# Replacements in a minibinder against the copper chaperone PCu(A)C

Target, PCu(A)C from Pseudomonadota: MRRFLFGLTALTMASGPALAGTISAGDGWFRALPGDLPAAGYVVLRNSGKTAVALTGAQSSACPTLMLHMTHQMDGMMHMMEVPKVEIAPGATLNLAPGGYHLMCMKPTLKPGTTVPVNLTFSDGTSLAVNFAVRNAQGK

Starting binder: EFEFEYQDFDSISDLAAFLLNLGQGLFYEYDLSEENIKKFSKLGSSFLEKWKKGSKSKRKELQKEFFSEFKKLLEEIKKENQ

All structures and effects on binding below are a prediction model's presumably reasonable guesses, and none was measured.

1. The first trial, A17E, was predicted to be beneficial. The binder's alanine in helix 1 had rested against target M80 and M104. Glutamate kept those contacts and reached target H102 with a hydrogen bond, suggesting that this site had room for a polar group beside the methionines. This design became the template, the running best on which subsequent replacements were made.

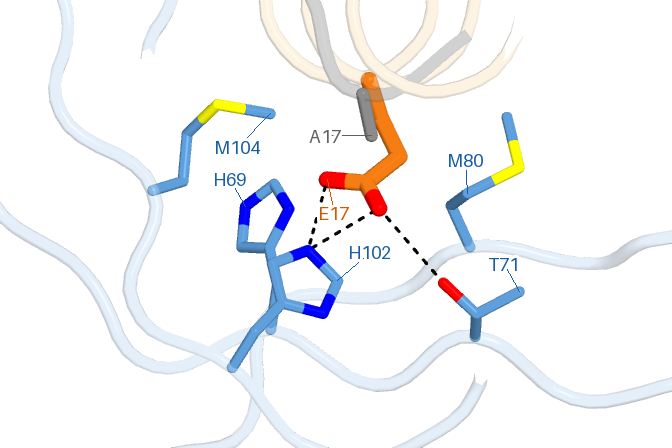
A17E near target M80, H102 and M104, with the old side chain gray, the new one orange and target residues blue. Throughout, dashed lines are the polar contacts of just the one model drawn; a bond that most other predictions lack is treated as absent in the text.

2. L19S with S45T gave a large predicted loss. Binder L19 in helix 1 had grazed target L33, while S45 in helix 2 had hydrogen-bonded to target D36. The variant could not be placed reliably on the target, and the effects of the two replacements could not be separated.

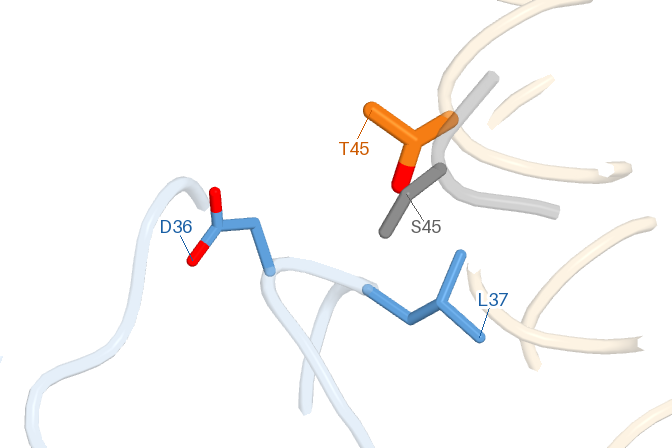
S45T beside target D36 and L37.

3. Q24K and F27I, both in helix 1, made the design less likely to bind, by the model. Glutamine had lain against target R31, and phenylalanine against target P34 and A137. The binder now sat differently, with lysine at target M80 and H102 and isoleucine lacking a consistent partner. Repulsion between lysine and R31, or removal of the aromatic ring, may have disfavored the original arrangement.

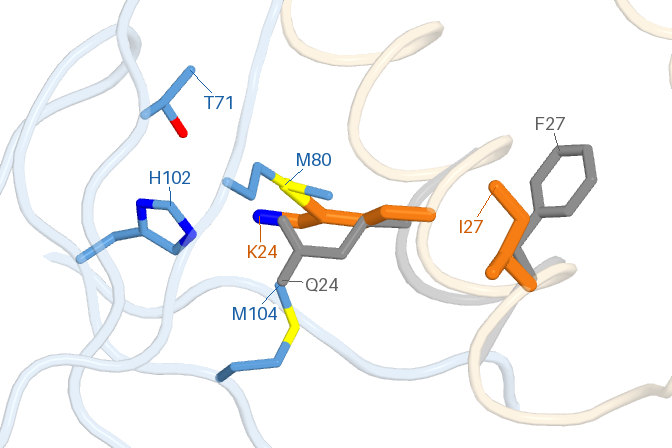
Q24K and F27I with target M80 and H102, the old binder overlaid on the new pose.

4. With F40Y and S41E in helix 2, the design was predicted to bind more weakly. Tyrosine met target L37 as phenylalanine had, and glutamate kept serine's contact with target P34 while adding G35. These contacts did not explain the decline.

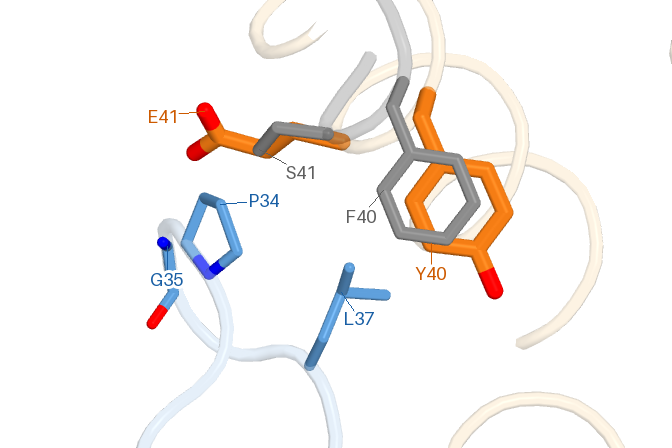
F40Y and S41E beside target P34, G35 and L37.

5. S45A was predicted to be strongly deleterious. Removing the hydroxyl eliminated the hydrogen bond to target D36, and alanine only brushed target L37. Binder L48 also lost contact with target P38. New contacts from helix 1 apparently could not compensate, suggesting that serine helped fasten helix 2 to this target loop.

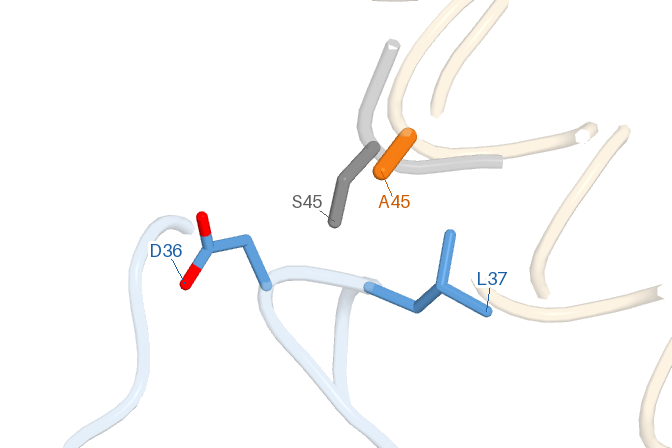
S45A with target D36 and L37.

6. S41T produced a large predicted gain. Serine had touched target P34, whereas threonine settled against target L37 in the same loop. Threonine adds a methyl group while retaining a hydroxyl, and that small nonpolar addition probably suited the leucine. S41T joined A17E in the template.

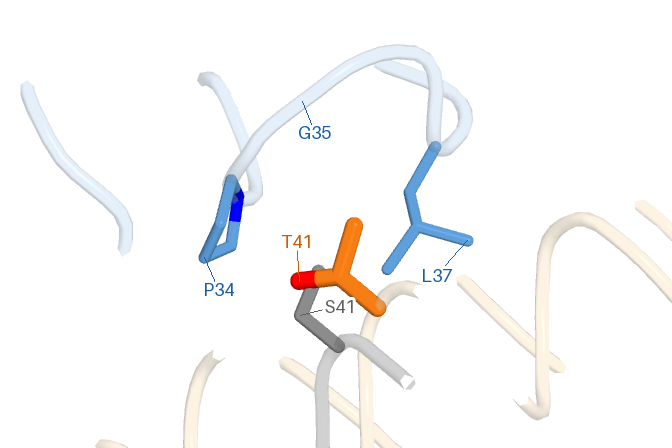
S41T next to target P34, G35 and L37.

7. Together, L20I and E49D were predicted to be neutral. In helix 1, isoleucine preserved leucine's contacts with target P38, A39, A40 and M104, but not L33. In helix 2, aspartate formed a salt bridge to target K107, where glutamate had had no regular partner. The changes may have offset each other, or each mattered little; neither was carried forward.

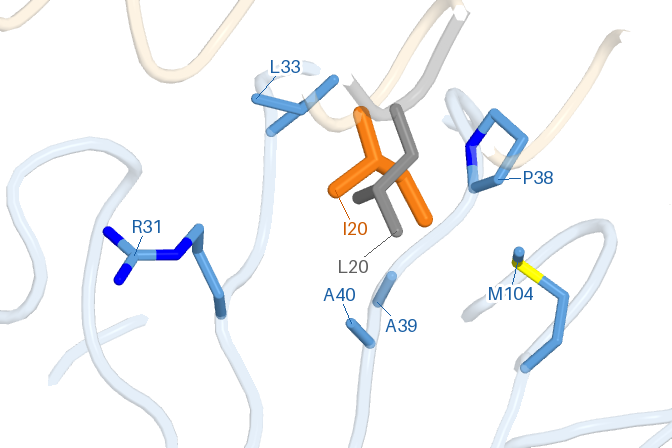
L20I among target L33, P38, A39, A40 and M104.

8. The variant carrying A16W and Q24E was expected to be a much weaker binder. Binder A16 in helix 1 had nestled against target P38, M104 and M106, and Q24 had hydrogen-bonded to target R31. In the variant's different pose, tryptophan met target Q73, while glutamate bonded to target H69, T71 and H102. Tryptophan may have been too bulky for alanine's place, although either replacement could have displaced the binder.

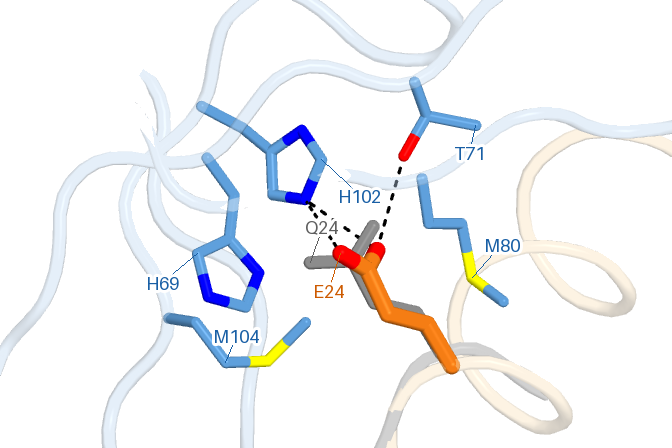
Q24E with target H69, T71 and H102, the old binder overlaid on the new pose.

9. E5L and F27E left the design far less likely to bind, by the model. Binder E5, in a loop, had made no lasting contact, but F27 had leaned on target P34 and A137 and made a backbone hydrogen bond with Q138. No dependable pose emerged. Exchanging a broad nonpolar ring for a charge was the likelier cause, though it was not tested alone.

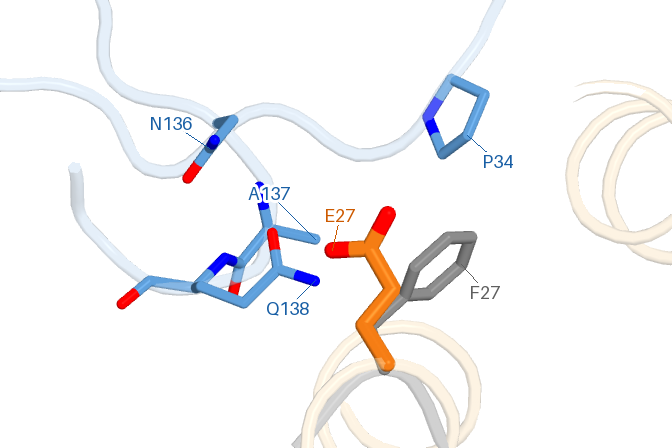
F27E near target P34, A137 and Q138, the variant overlaid on the earlier pose.

10. A large predicted loss followed F27I with S45E. The phenylalanine's contacts with target P34, A137 and Q138 disappeared, as did the serine's bond to target D36. The binder docked differently, with neither new residue consistently engaged. Glutamate beside D36 would have brought like charges together, but the missing ring could also have contributed.

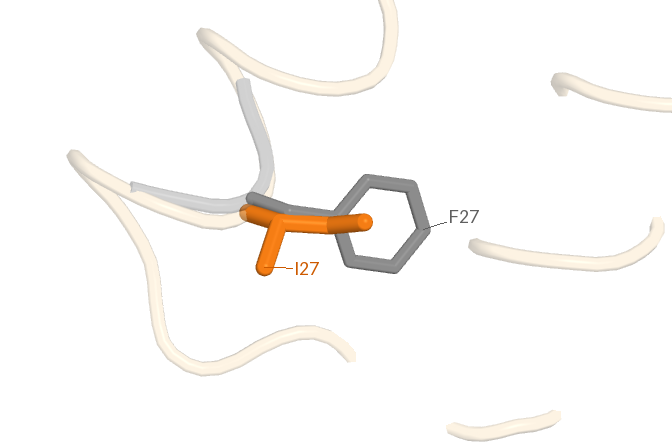
F27I, with the old binder overlaid on the new pose.

11. L19K was predicted to be highly deleterious. Leucine had only skimmed target L33, yet with lysine the model found no convincing complex. So slight a contact hardly explained the result. Since the L19S variant in trial 2 behaved similarly, this leucine may have supported the binder's own hydrophobic packing.

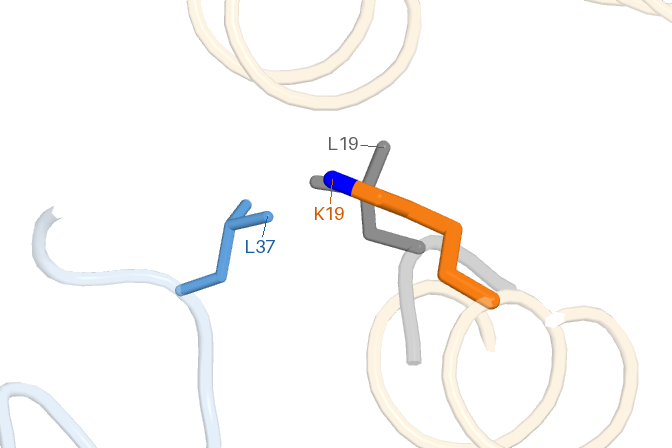
L19K near target L37.

12. Combining E5K and E49A gave a design expected to be a weaker binder. Neither glutamate had engaged the target consistently, and nor did the new alanine; lysine just brushed target D75, G76 and M77. Binder T41 lost its contact with target L37, which may have mattered, but how these replacements caused that was unclear.

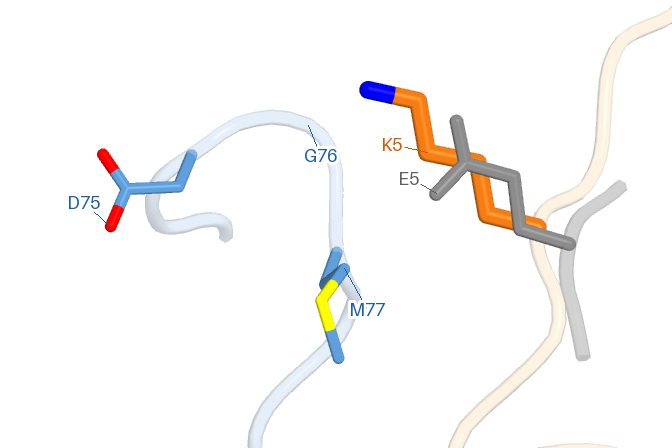
E5K with target D75, G76 and M77.

13. Q24E alone brought a large predicted loss. Glutamine's hydrogen bond to target R31 gave way to one between glutamate and target Y42. The binder shifted, separating its A16 from target M104 and its L20 from target L33, and breaking the bond between its E17 and target H102. Although an acid might seem a natural partner for arginine, the neutral amide apparently held helix 1 in place better.

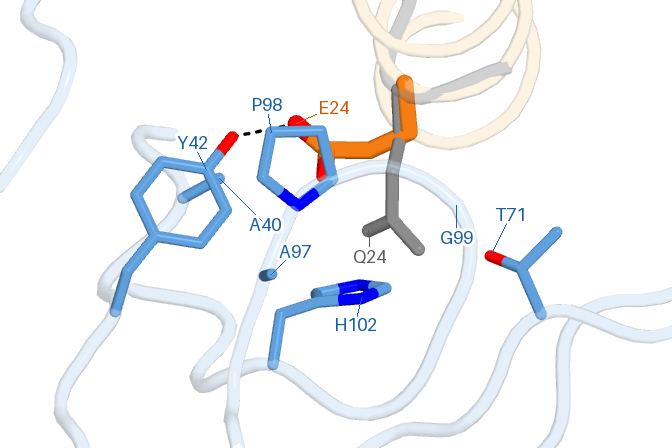
Q24E with target A40, Y42 and H102, the old binder overlaid on the new pose.

14. With E17V, the design was predicted to bind much more weakly. In the template, glutamate had hydrogen-bonded to target T71 and H102. Valine retained contact with target M80 and M104 but could not form those bonds. The pose shifted and binder T41 left target L37, suggesting that nonpolar contact at position 17 was insufficient.

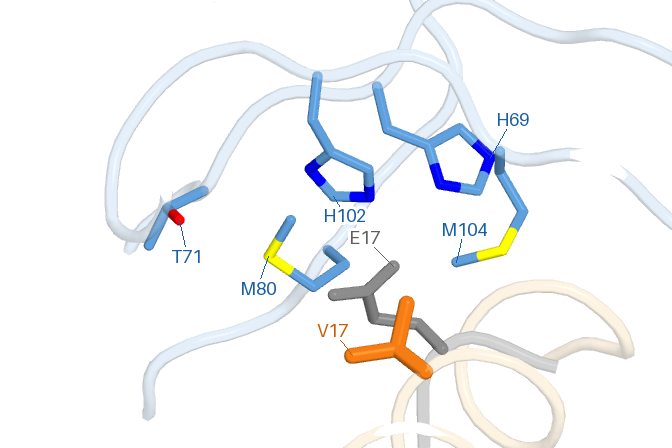
E17V among target T71, M80, H102 and M104.

15. E17L was also predicted to be strongly deleterious. Leucine touched target M80 and M104 without replacing glutamate's hydrogen bonds, and binder T41 again parted from target L37. Because leucine suits helices better than valine does, the shared outcome pointed to lost polarity more than to helix destabilization.

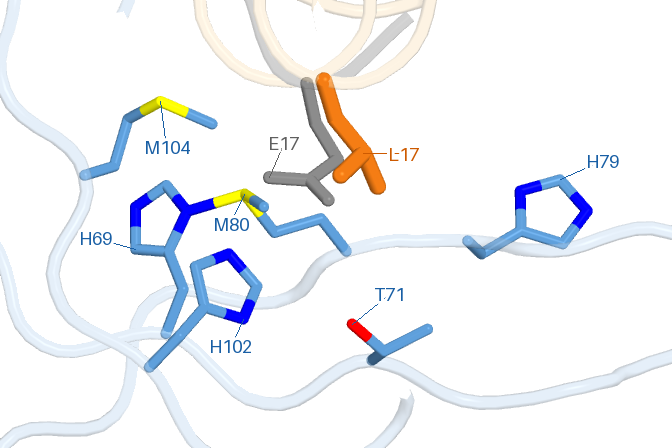
E17L beside target T71, M80, H102 and M104.

16. A16D paired with L20Y was much less likely to bind, by the model. Together, alanine and leucine had covered target L33, P38, A39, A40, M104 and M106. The variant had no reliable placement. Burying a charge or a larger ring against this nonpolar patch could each have been costly.

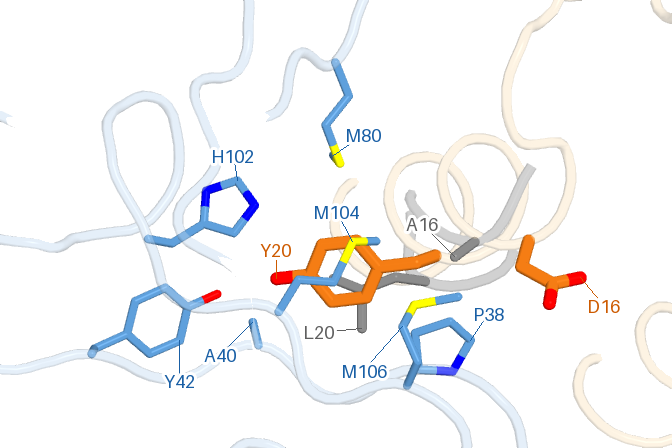
A16D and L20Y with target P38, A40, M104 and M106.

17. With E17H and Y28N, the design was predicted to bind more tightly. Histidine stayed against target M80 and M104 without glutamate's hydrogen bonds, while binder S13 gained one to target H69. Farther along helix 1, asparagine lightly touched target Q138, where tyrosine had had no stable contact. Glutamate's particular bonds were thus dispensable here; perhaps histidine offered both packing and the polarity that valine and leucine lacked. Neither replacement could be credited separately, and both entered the template.

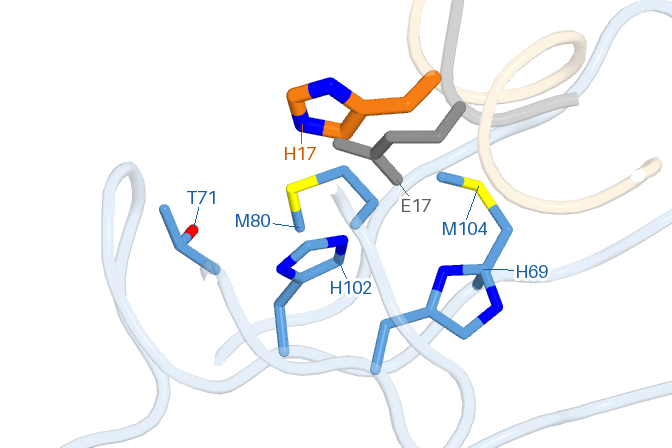
E17H near target H69, M80, H102 and M104.

18. L32V and G44M resulted in a large predicted loss. Binder L32, in a loop, had no persistent target contact, and G44 in helix 2 had just reached target L37. The model could not settle on a complex. Methionine may have crowded that leucine, although an effect of the loop replacement remained possible.

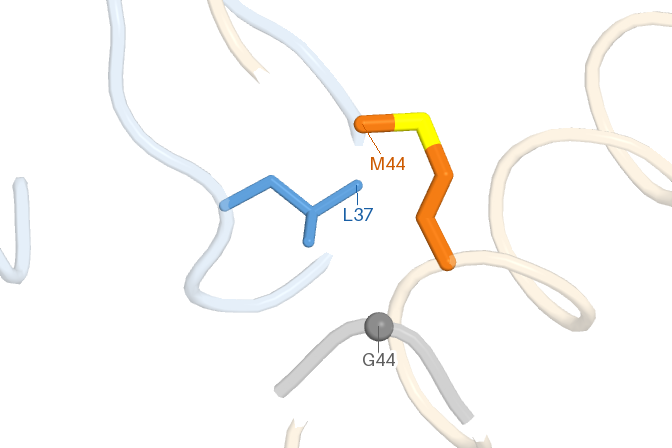
G44M beside target L37.

19. The A16N variant was expected to be a far weaker binder. Alanine's methyl group had fitted against target P38, M104 and M106, whereas asparagine yielded no trustworthy pose. This single replacement supported what the tryptophan and aspartate variants had suggested: the site probably favored a small nonpolar residue.

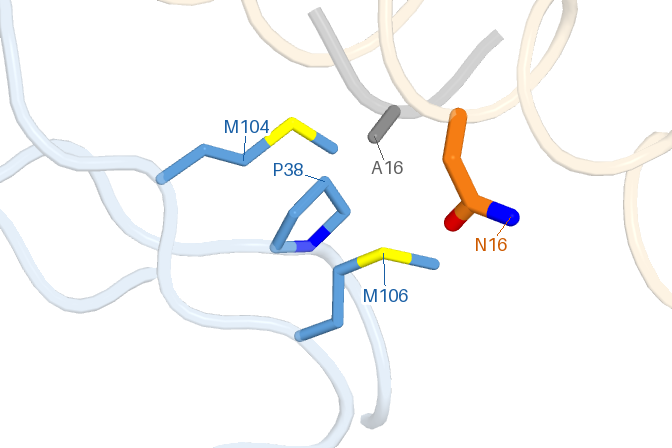
A16N with target P38, M104 and M106.

The best design overall came from trial 17. It differed from the start by A17H, Y28N and S41T, and was predicted to bind much more tightly, with a confidently modelled interface.

Final binder: EFEFEYQDFDSISDLAHFLLNLGQGLFNEYDLSEENIKKFTKLGSSFLEKWKKGSKSKRKELQKEFFSEFKKLLEEIKKENQ

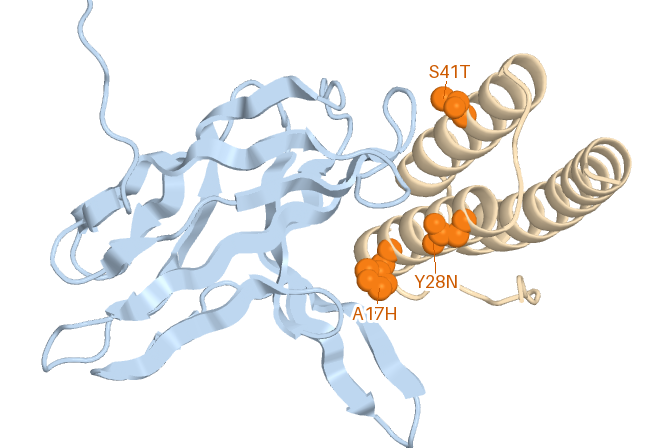
The final complex, with the target pale blue, the binder pale orange and the side chains changed from the start as orange spheres.

Against this target, the predictions favored a nonpolar center on binder helix 1: a small A16 against target P38, M104 and M106, and an aliphatic L20 against target L33 and A40, with isoleucine tolerated in one paired trial. Beside target M80 and M104, binder position 17 did best with a polar residue that could also pack, either glutamate or histidine, the latter tested only with Y28N. The favored designs kept a neutral Q24 at target R31 and an aromatic F27 at target P34 and A137. In the final model, binder S13 and D14 added hydrogen bonds to target H69 and the M80 backbone, respectively.

On helix 2, the predictions favored small hydroxyl-bearing residues, T41 against target L37 and S45 bonded to target D36, with the binder's hydrophobic I37, F40 and L48 lining the same target loop. They argued against enlarging binder position 16, placing valine or leucine at 17, introducing charge at 19 or 24, or removing the hydroxyl at 45. Less certainly, because the evidence came from paired replacements, they also disfavored losing the ring at 27 or adding bulk at 20 or 44.